Mutating a nanobody against an ArsR family regulator

A small polar serine, set in a loop just past an alanine-rich helix, marks one end of the site considered here. The target is an ArsR family transcriptional regulator from the Erythrobacter/Porphyrobacter group, and the sequence may be a single domain of it. The binder is a 126-residue nanobody. Every structure and outcome below is a computed prediction, and none comes from an assay.

Target sequence: MSLAAAAAAQLLTIQRLEVLQLLADQPSGSANDAALCEALNAMSHVVSRDRMRELLFWLQAQGALHVLDLRMSSGMIVATLTERGHDIARGRSRIAGVAAIDGREA

Starting nanobody: QVQLVESGGGLVQAGGSLRLSCAVSGRIPDNDPTGWFRQAPGKEREFVATISRINGAPLYADSVKGRFTISRDTAKNMVFLQMNSLKIEDTALYYCAVTKVGLNANNKLTFKPLYWGQGTQVTVSS

Co-folded model of the target and the binder:
Amino acid sequence: MSLAAAAAAQLLTIQRLEVLQLLADQPSGSANDAALCEALNAMSHVVSRDRMRELLFWLQAQGALHVLDLRMSSGMIVATLTERGHDIARGRSRIAGVAAIDGREA
Amino acid sequence: QVQLVESGGGLVQAGGSLRLSCAVSGRIPDNDPTGWFRQAPGKEREFVATISRINGAPLYADSVKGRFTISRDTAKNMVFLQMNSLKIEDTALYYCAVTKVGLNANNKLTFKPLYWGQGTQVTVSS
């Protein structure tokens, strides 16, 4: 594995964590893919809508969130945290492929 | 510990220009953008602009788009706000801040200040 490939893999784990944390800050635990994409881009993670959707489907496959697919009607998908997703976002649980957090935020 | 020191404020005539500087020190997460906020007397502090510490991507409040430019010097860990075409309404105490990116209940981008300095006064006269 090249250094570039290892760095990209690590960056993806951080982006996955950031998505979960953004959702956990919502009272509903939900946000659409366009909003999540804007937030990650503001954090300097240049992420296309298509890449965000891949990330969300991956997190759904891990049981961390549910995706409501409204692409045919509204042009968006909506992600909602599961209880497991909340636990990961707050550092109470871990999954492979999502970056670890310190468990403490100032 | 995180410290932000603003400079470059002053008195300027409407239509004029001013450049604010912010020296940032201490340990800051890479994904926390640095930005500028301002507070006029008797008003709430408002967002002006942010810049990514990693890739330099800027964001501006609608009231300053086209007139203000945020930039950075990564080597010196500094952030700048170039203010052109200044208006009397731009009079305020300008704060540099490190922010946390979030979303509000309407799925709109938010920037919550985590740390900020004491501010630098900008006064625009007619």
């Amino acid at each position: 594995m090249s250094l570039a490939a290892a760095a990209a893999a690590q960056l993806l784990t951080i982006q996955r964590l950031e998505v979960l944390q953004l959702l956990a800050d919502q009272p509903s635990g939900s946000a659409n893919d366009a909003a999540l994409c804007e937030a990650l881009n503001a954090m300097s993670h240049v992420v296309s809508r298509d890449r965000m959707r891949e990330l969300l489907f991956w997190l759904q496959a891990q049981g961390a969130l549910h995706v409501l697919d409204l692409r045919m009607s509204s042009g968006m998908i909506v992600a909602t945290l599961t209880e497991r997703g909340h636990d990961i976002a707050r550092g109470r649980s871990r999954i492979a492929g999502v970056a670890a957090i310190d468990g403490r935020e100032a | 510990q995180v410290q932000l020191v603003e400079s470059g404020g002053g008195l300027v005539q409407a239509g004029g220009s001013l450049r604010l500087s912010c020296a940032v020190s201490g340990r800051i997460p890479d994904n926390d953008p640095t930005g500028w906020f301002r507070q006029a007397p008797g008003k709430e502090r408002e967002f002006v602009a942010t810049i990514s510490r990693i890739n330099g991507a800027p964001l501006y409040a609608d009231s300053v788009k086209g007139r203000f430019t945020i930039s950075r010097d990564t080597a010196k860990n500094m952030v700048f706000l170039q203010m052109n075409s200044l208006k009397i309404e731009d009079t305020a105490l300008y704060y540099c801040a490190v922010t946390k990116v979030g979303l509000n209940a309407n799925n709109k981008l938010t920037f919550k200040p985590l740390y900020w300095g004491q501010g630098t006064q900008v006064t625009v006269s007619s």

Numbering is sequential along each chain and follows no antibody scheme. At the start, the nanobody's CDR2 loop meets that serine, target S44. In CDR1, binder N31 hydrogen-bonds to target E18 and rests against target M43. CDR3 lies along the helix bearing target A35, E38, A39 and A42, and also reaches target Q26, A31 and N32. Each variant carries one mutation in the binder and is compared with the current lead, the best design so far, which at first is the starting nanobody.

1. How does the L103Y variant stack up against the current lead on predicted binding? Binder L103, in CDR3, packs against target A35 and A39. The variant falls behind, and the mutation is set aside. No reliable pose emerges for it, so its contacts cannot be described. A plausible inference is that the long, rigid tyrosine ring and its hydroxyl fit poorly where leucine lies against the helix.

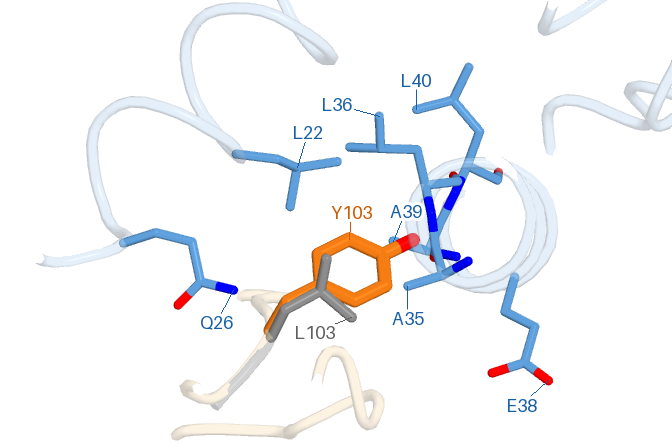
L103Y overlaid on the earlier design's pose near target A35, L36 and A39, with the old side chain gray, the new one orange and target residues blue. In every panel, a dashed line is a polar contact in that particular model; some don't hold up in repeat predictions, and the text doesn't count them.

2. Does I54V reduce binding to the target? Binder I54, in CDR2, rests against target S44. No, predicted binding holds, and the lead is unchanged. Valine touches the same serine. It keeps isoleucine's branch at the beta carbon and is only one carbon smaller, which suggests that the tip of the isoleucine contributes little.

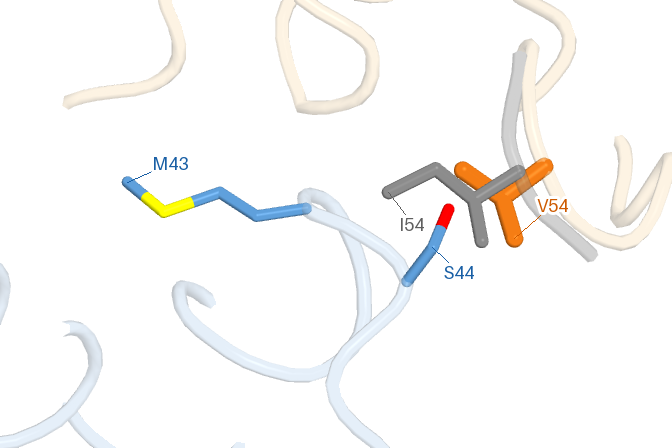
I54V beside target M43 and S44.

3. Could S52A weaken the interaction with the target? The binder's S52, in CDR2, forms a hydrogen bond with target S44. That is unlikely: the interaction is predicted to be far stronger, and this variant becomes the current lead. Alanine packs against S44, and binder R53, I54 and N55 now hydrogen-bond to that serine through their backbone, while binder N107 loses touch with target A31. Removing the hydroxyl probably frees S44 to settle into the CDR2 loop, where the main chain makes a better partner. A side-chain hydrogen bond can thus be worth giving up.

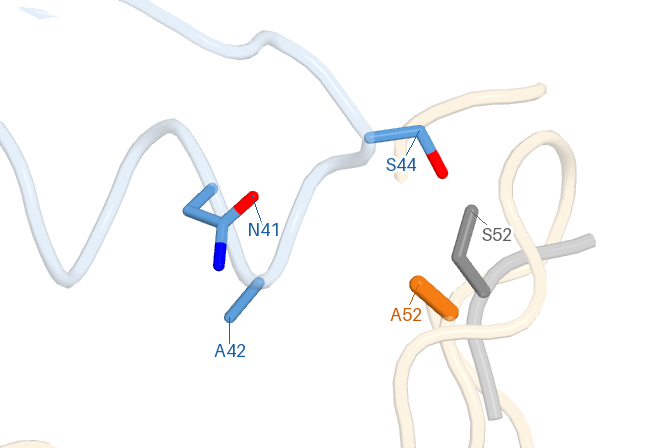
S52A with target N41, A42 and S44.

4. Does R53Q favour or disfavour binding? Binder R53 reaches target S44 through a backbone hydrogen bond. In the prediction it does neither, so arginine stays. Glutamine only grazes S44, but binder N55 gains a hydrogen bond to it. That exchange may balance out, and the arginine's positive charge appears dispensable.

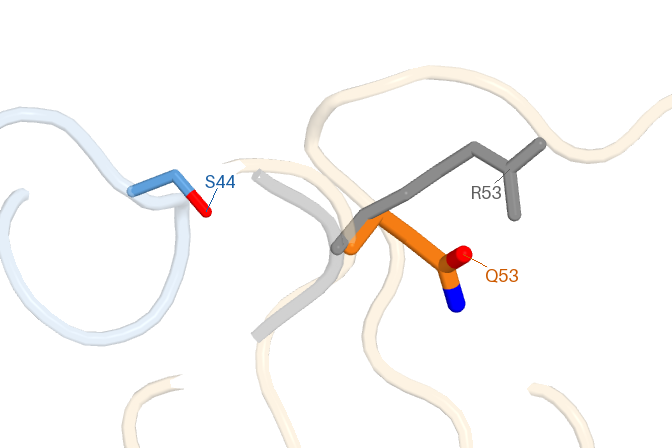
R53Q next to target S44.

5. Where does I54A stand against the current lead? Binder I54 now both packs against target S44 and hydrogen-bonds to it through the backbone. The variant is predicted to bind less well and is dropped. Alanine keeps the hydrogen bond but loses the packing. Together with the valine result, this suggests that the position needs enough side chain to cover the serine, and that a lone methyl group falls short.

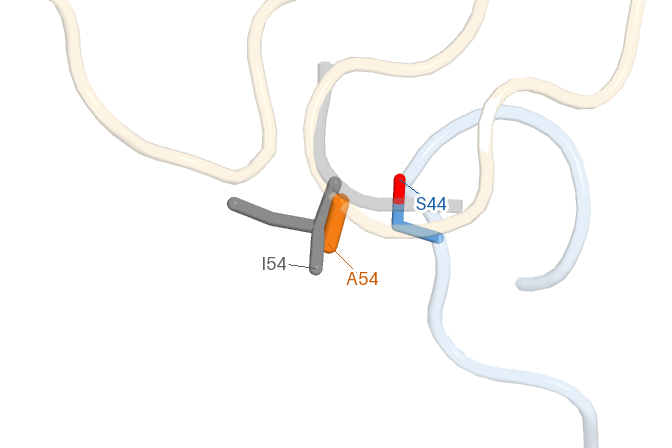
I54A next to target S44.

6. Does P29W reduce binding? Binder P29, in CDR1, has no lasting contact with the target. No, computed binding stays about the same, and proline is retained. Tryptophan reaches the target's R104, near the end of that chain, while binder N31 loses its hydrogen bond to target E18. Aromatic rings often lie well against arginine, but here the gain may be cancelled by the loss, or neither may count for much.

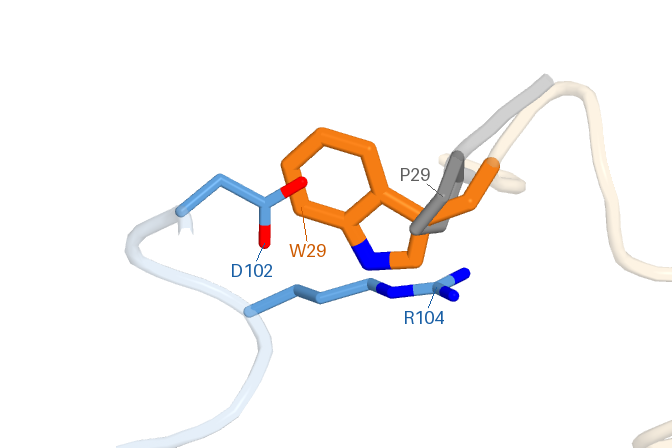
P29W with the target's D102 and R104.

7. Could L103I weaken the interaction? In the current lead, binder L103 lies against target A35, L36 and A39. Probably not: it is predicted to strengthen it, and the new lead carries S52A/L103I. Isoleucine keeps those contacts, adds packing against target A31 and makes a backbone hydrogen bond to target Q26. The two side chains have the same atoms, so shape is the likely explanation. Branching closer to the backbone seems to fit this nonpolar patch better and to help position the main chain beside Q26.

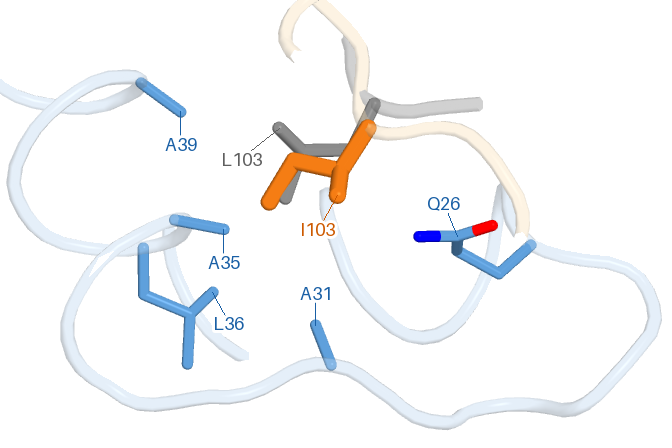
L103I among target Q26, A31, A35, L36 and A39.

8. Is G102M favourable or unfavourable for binding? Binder G102, in CDR3, just brushes target L22. It is predicted to be unfavourable, and glycine stays. Methionine packs against target P27, and contacts shift well beyond it. Binder N31 trades its hydrogen bond with target E18 for one with Q21, binder A52 meets target M43, and binder N55 bonds to the backbone of target S44. Meanwhile, binder R53 and I54 lose their backbone bonds to that serine. The added bulk probably nudges the whole nanobody, loosening the CDR2 fit.

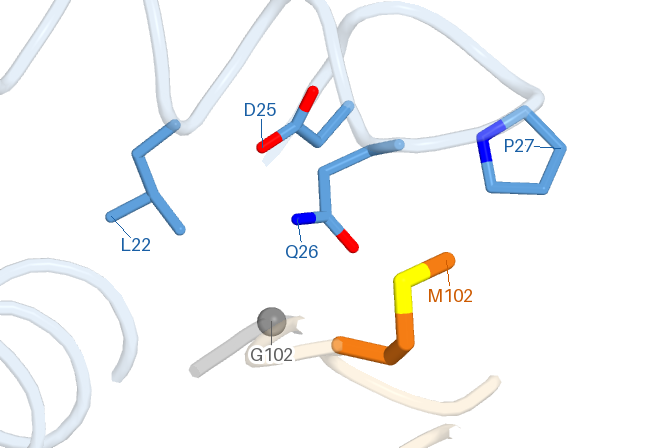
G102M with target L22, D25, Q26 and P27.

9. How does N104D compare with the current lead? The binder's N104, in CDR3, hydrogen-bonds to target Q26 through its backbone. The two designs are roughly level in predicted binding, so the mutation is not adopted. Aspartate makes the same bond. A main-chain contact can survive a swap between side chains of similar shape, and the added negative charge seems to find neither a partner nor a conflict.

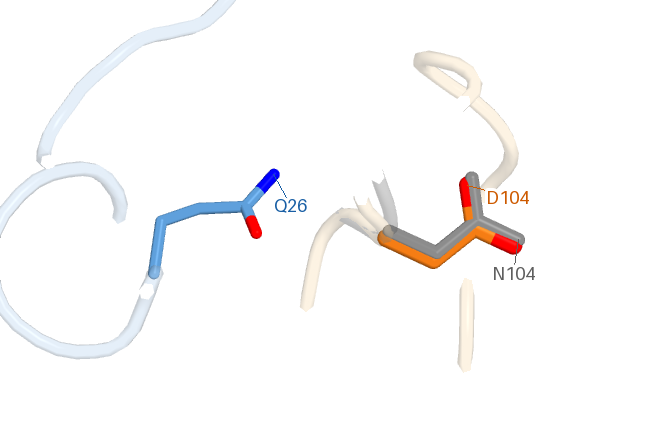
N104D beside target Q26.

10. Does A105G reduce binding? Binder A105, in CDR3, makes only glancing contact with target Q26. No, binding is expected to hold, and the lead stays as it is. Glycine has no persistent contact with the target, and the salt bridge between binder K100 and target D25 disappears. Neither the alanine methyl nor that bridge appears essential, perhaps because a charge pair near water often yields little net gain.

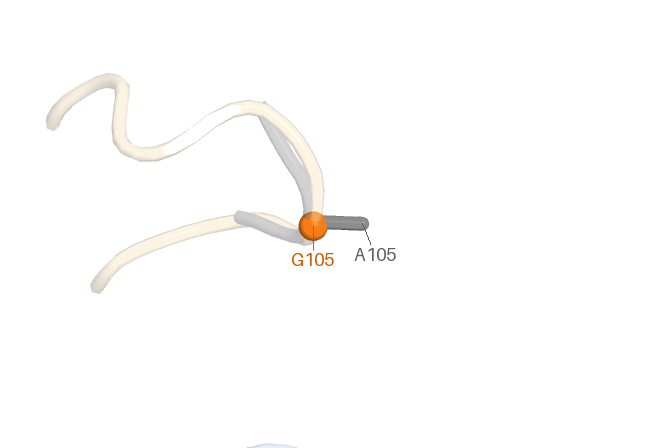
A105G, with no target residue close enough to be drawn.

11. Could I103P weaken the interaction? Binder I103 packs against target A31, A35, L36 and A39, and its backbone bonds to target Q26. Yes, the predicted interaction is far weaker, and isoleucine stays. The variant cannot be placed on the target with confidence, so any explanation rests on chemistry. Proline has a shorter nonpolar reach, lacks a backbone NH and restricts the loop's shape. Any of these could undo the fit.

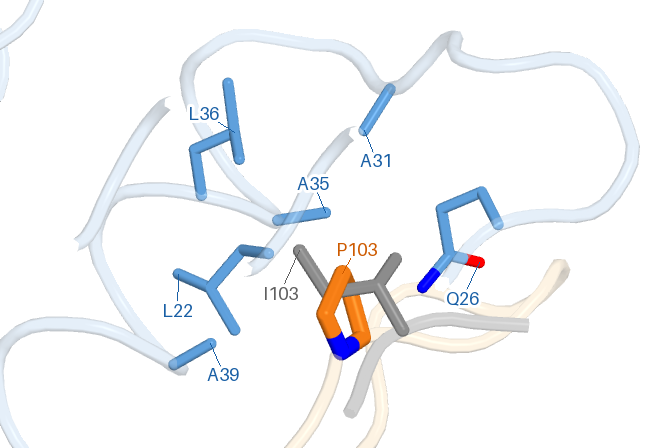
I103P with target L22, Q26, A31, A35, L36 and A39.

12. Does P33I favour or disfavour binding? Binder P33, in CDR1, lightly touches target A42. It strongly disfavours predicted binding and is not kept. Isoleucine only skims target A42 and M43, while binder N31 no longer packs against M43 and binder F111 comes away from A42. Proline's ring may hold CDR1 in a shape that lets other residues reach the helix, or isoleucine may crowd them. Either way, a residue with little direct contact can matter a great deal.

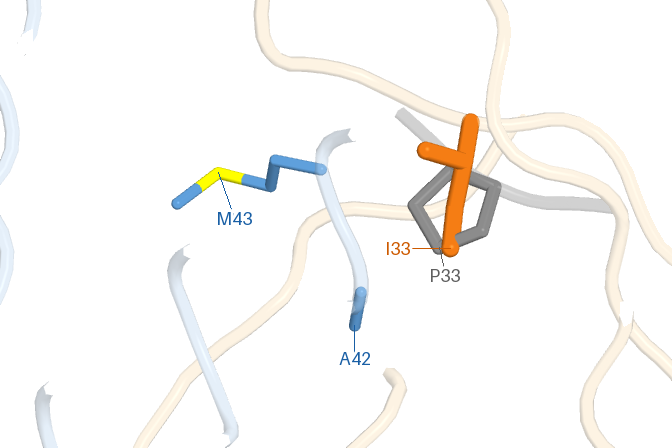
P33I near target A42 and M43.

13. How does I103Q stack up against the current lead? The isoleucine being replaced covers target A31, A35, L36 and A39 and makes a main-chain hydrogen bond to target Q26. The variant is far behind in predicted binding and is dropped. Its placement is too uncertain to read contacts from. Glutamine's amide needs hydrogen-bond partners, which alanine and leucine side chains cannot supply. Taken together, the variants at this position point to a branched aliphatic side chain of moderate size.

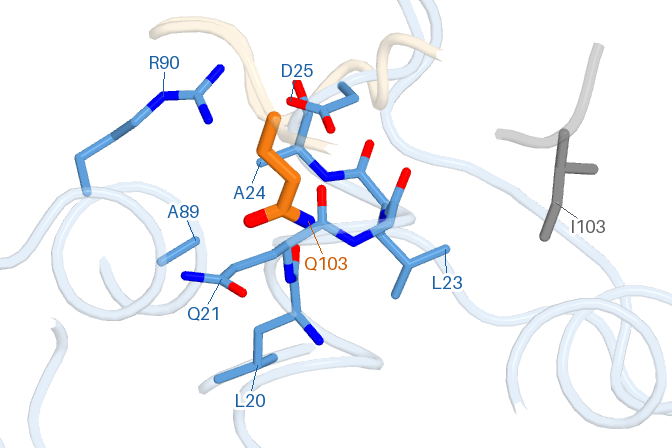
I103Q overlaid on the earlier design's pose, with target L20 through D25, A89 and R90 drawn.

14. Does A52V reduce binding? In the current lead, binder A52 sits against target A42 and S44. Yes, it reduces predicted binding sharply, so alanine remains. Valine makes only faint contact with those residues, and binder R53 and N55 lose their backbone hydrogen bonds to S44. The extra methyl groups probably prop the loop away from the serine. With serine and valine both well behind alanine, this spot seems to call for a side chain that is both tiny and nonpolar.

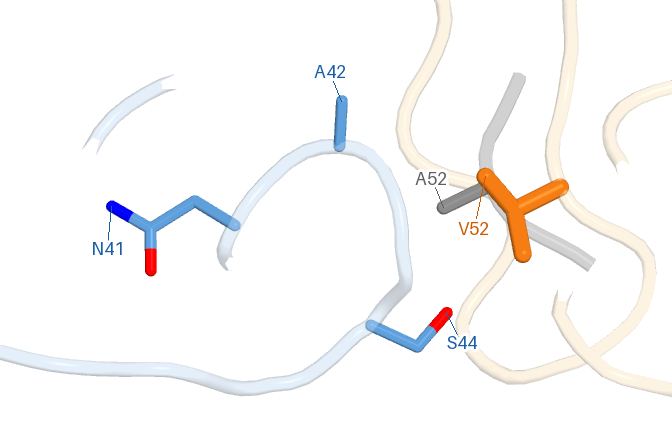
A52V with target N41, A42 and S44.

15. Might L109P weaken the interaction? Binder L109, in CDR3, lies against target E38 and A39. Yes, the model indicates a weaker interaction, and leucine is kept. Proline still touches E38 but no longer reaches A39. Binder N55 gains a hydrogen bond to the backbone of target S44, evidently without making up the difference. The likely cost is lost nonpolar cover on the helix, possibly with some strain in the loop.

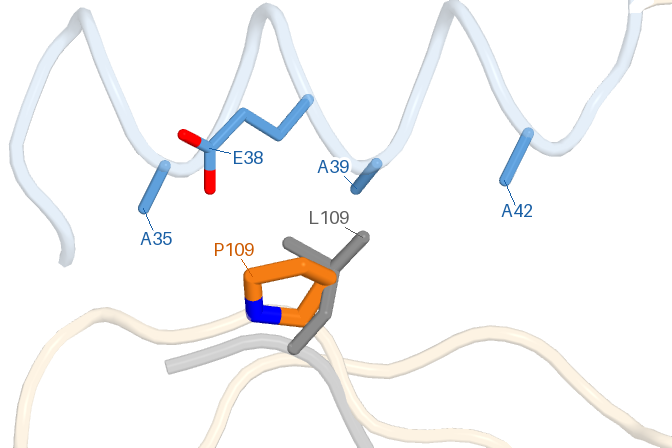
L109P alongside target A35, E38, A39 and A42.

16. Is D32H favourable or unfavourable for binding? Binder D32, in CDR1, makes no sustained contact with the target. It is predicted to be favourable, and the new lead carries D32H/S52A/L103I. Histidine has no lasting target contact either, so the contacts do not explain the gain. Removing a negative charge could help near a site that includes the acidic target residues E18 and D25, or the mutation could alter the shape of CDR1. Both ideas are conjecture.

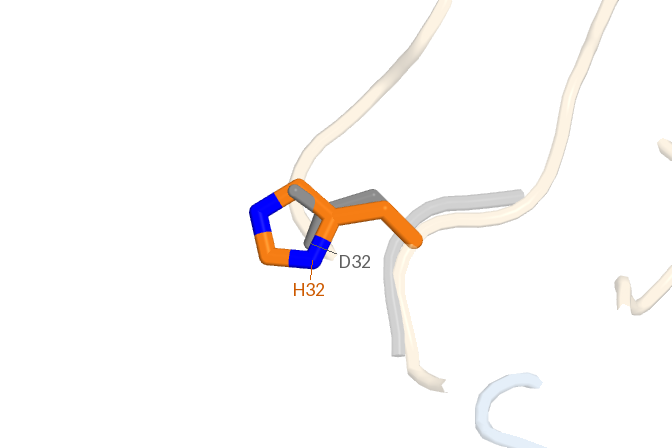
D32H, with no target residue near enough to show.

17. Where does K112R stand against the current lead? Binder K112, in CDR3, forms no regular contact with the target. The variant is roughly level in computed binding, and lysine stays. Arginine also remains clear of the target. Exchanging one long, positive side chain for another away from the contact surface would be expected to change little.

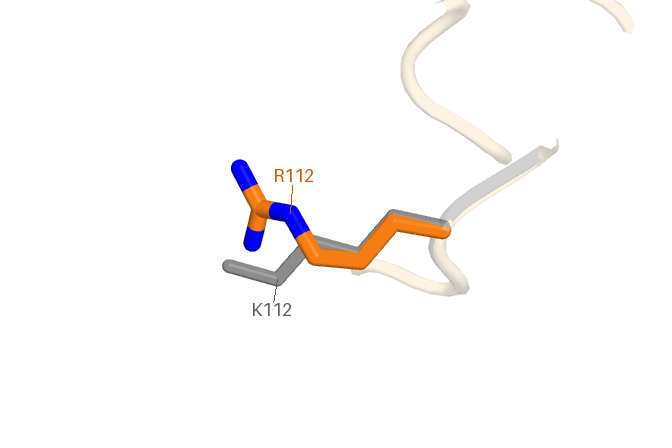
K112R, with no target residue within drawing range.

18. Does I54V reduce binding when made on the present lead? Binder I54 packs against target S44 and, unlike in the starting design, also bonds to it through the backbone. No, predicted binding holds again, and isoleucine is retained. Valine preserves both the packing and the hydrogen bond. The same result on two backgrounds supports the view that either branched side chain covers the serine adequately.

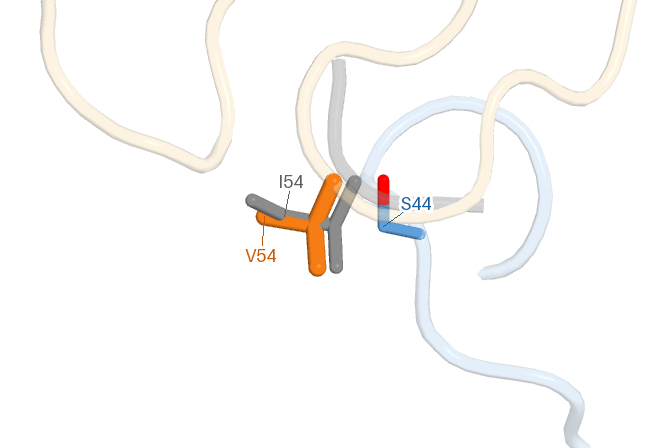
I54V next to target S44.

The best design overall is D32H/S52A/L103I. It is predicted to bind far better than the starting nanobody, and its interface is modelled with confidence.

Final sequence: QVQLVESGGGLVQAGGSLRLSCAVSGRIPDNHPTGWFRQAPGKEREFVATIARINGAPLYADSVKGRFTISRDTAKNMVFLQMNSLKIEDTALYYCAVTKVGINANNKLTFKPLYWGQGTQVTVSS

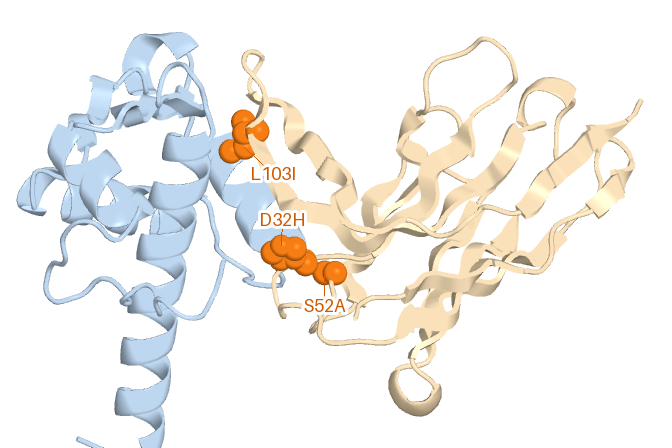
The whole final complex, with the target pale blue, the binder pale orange and the side chains that differ from the start as orange spheres.

What does this target want from a binder? At target S44, the predictions favour a close-fitting CDR2 loop that hydrogen-bonds through its backbone, as binder I54 and N55 do in the final design. That fit goes with alanine at binder position 52, where serine and valine both fare far worse. Binder position 54 takes isoleucine or valine, while alanine seems too small.

Along the target's helix, the predictions favour aliphatic packing. Isoleucine is the best residue tried at binder position 103, covering target A31, A35, L36 and A39 while its backbone bonds to Q26. Leucine comes next, and tyrosine, glutamine and proline are to be avoided. Binder L109 is preferred to proline against target E38 and A39. Binder V101, N107 and F111 also line this helix, and binder N31 meets target E18 and M43, but these positions are not varied, so their preferences remain unknown.

Around these contacts, the predictions favour keeping binder P33 and G102, where the bulkier replacements tried disturb contacts elsewhere, and they prefer histidine to aspartate at binder position 32 for reasons that remain unclear. Binder positions 29, 53, 104, 105 and 112 tolerate the mutations tried, with no clear predicted gain.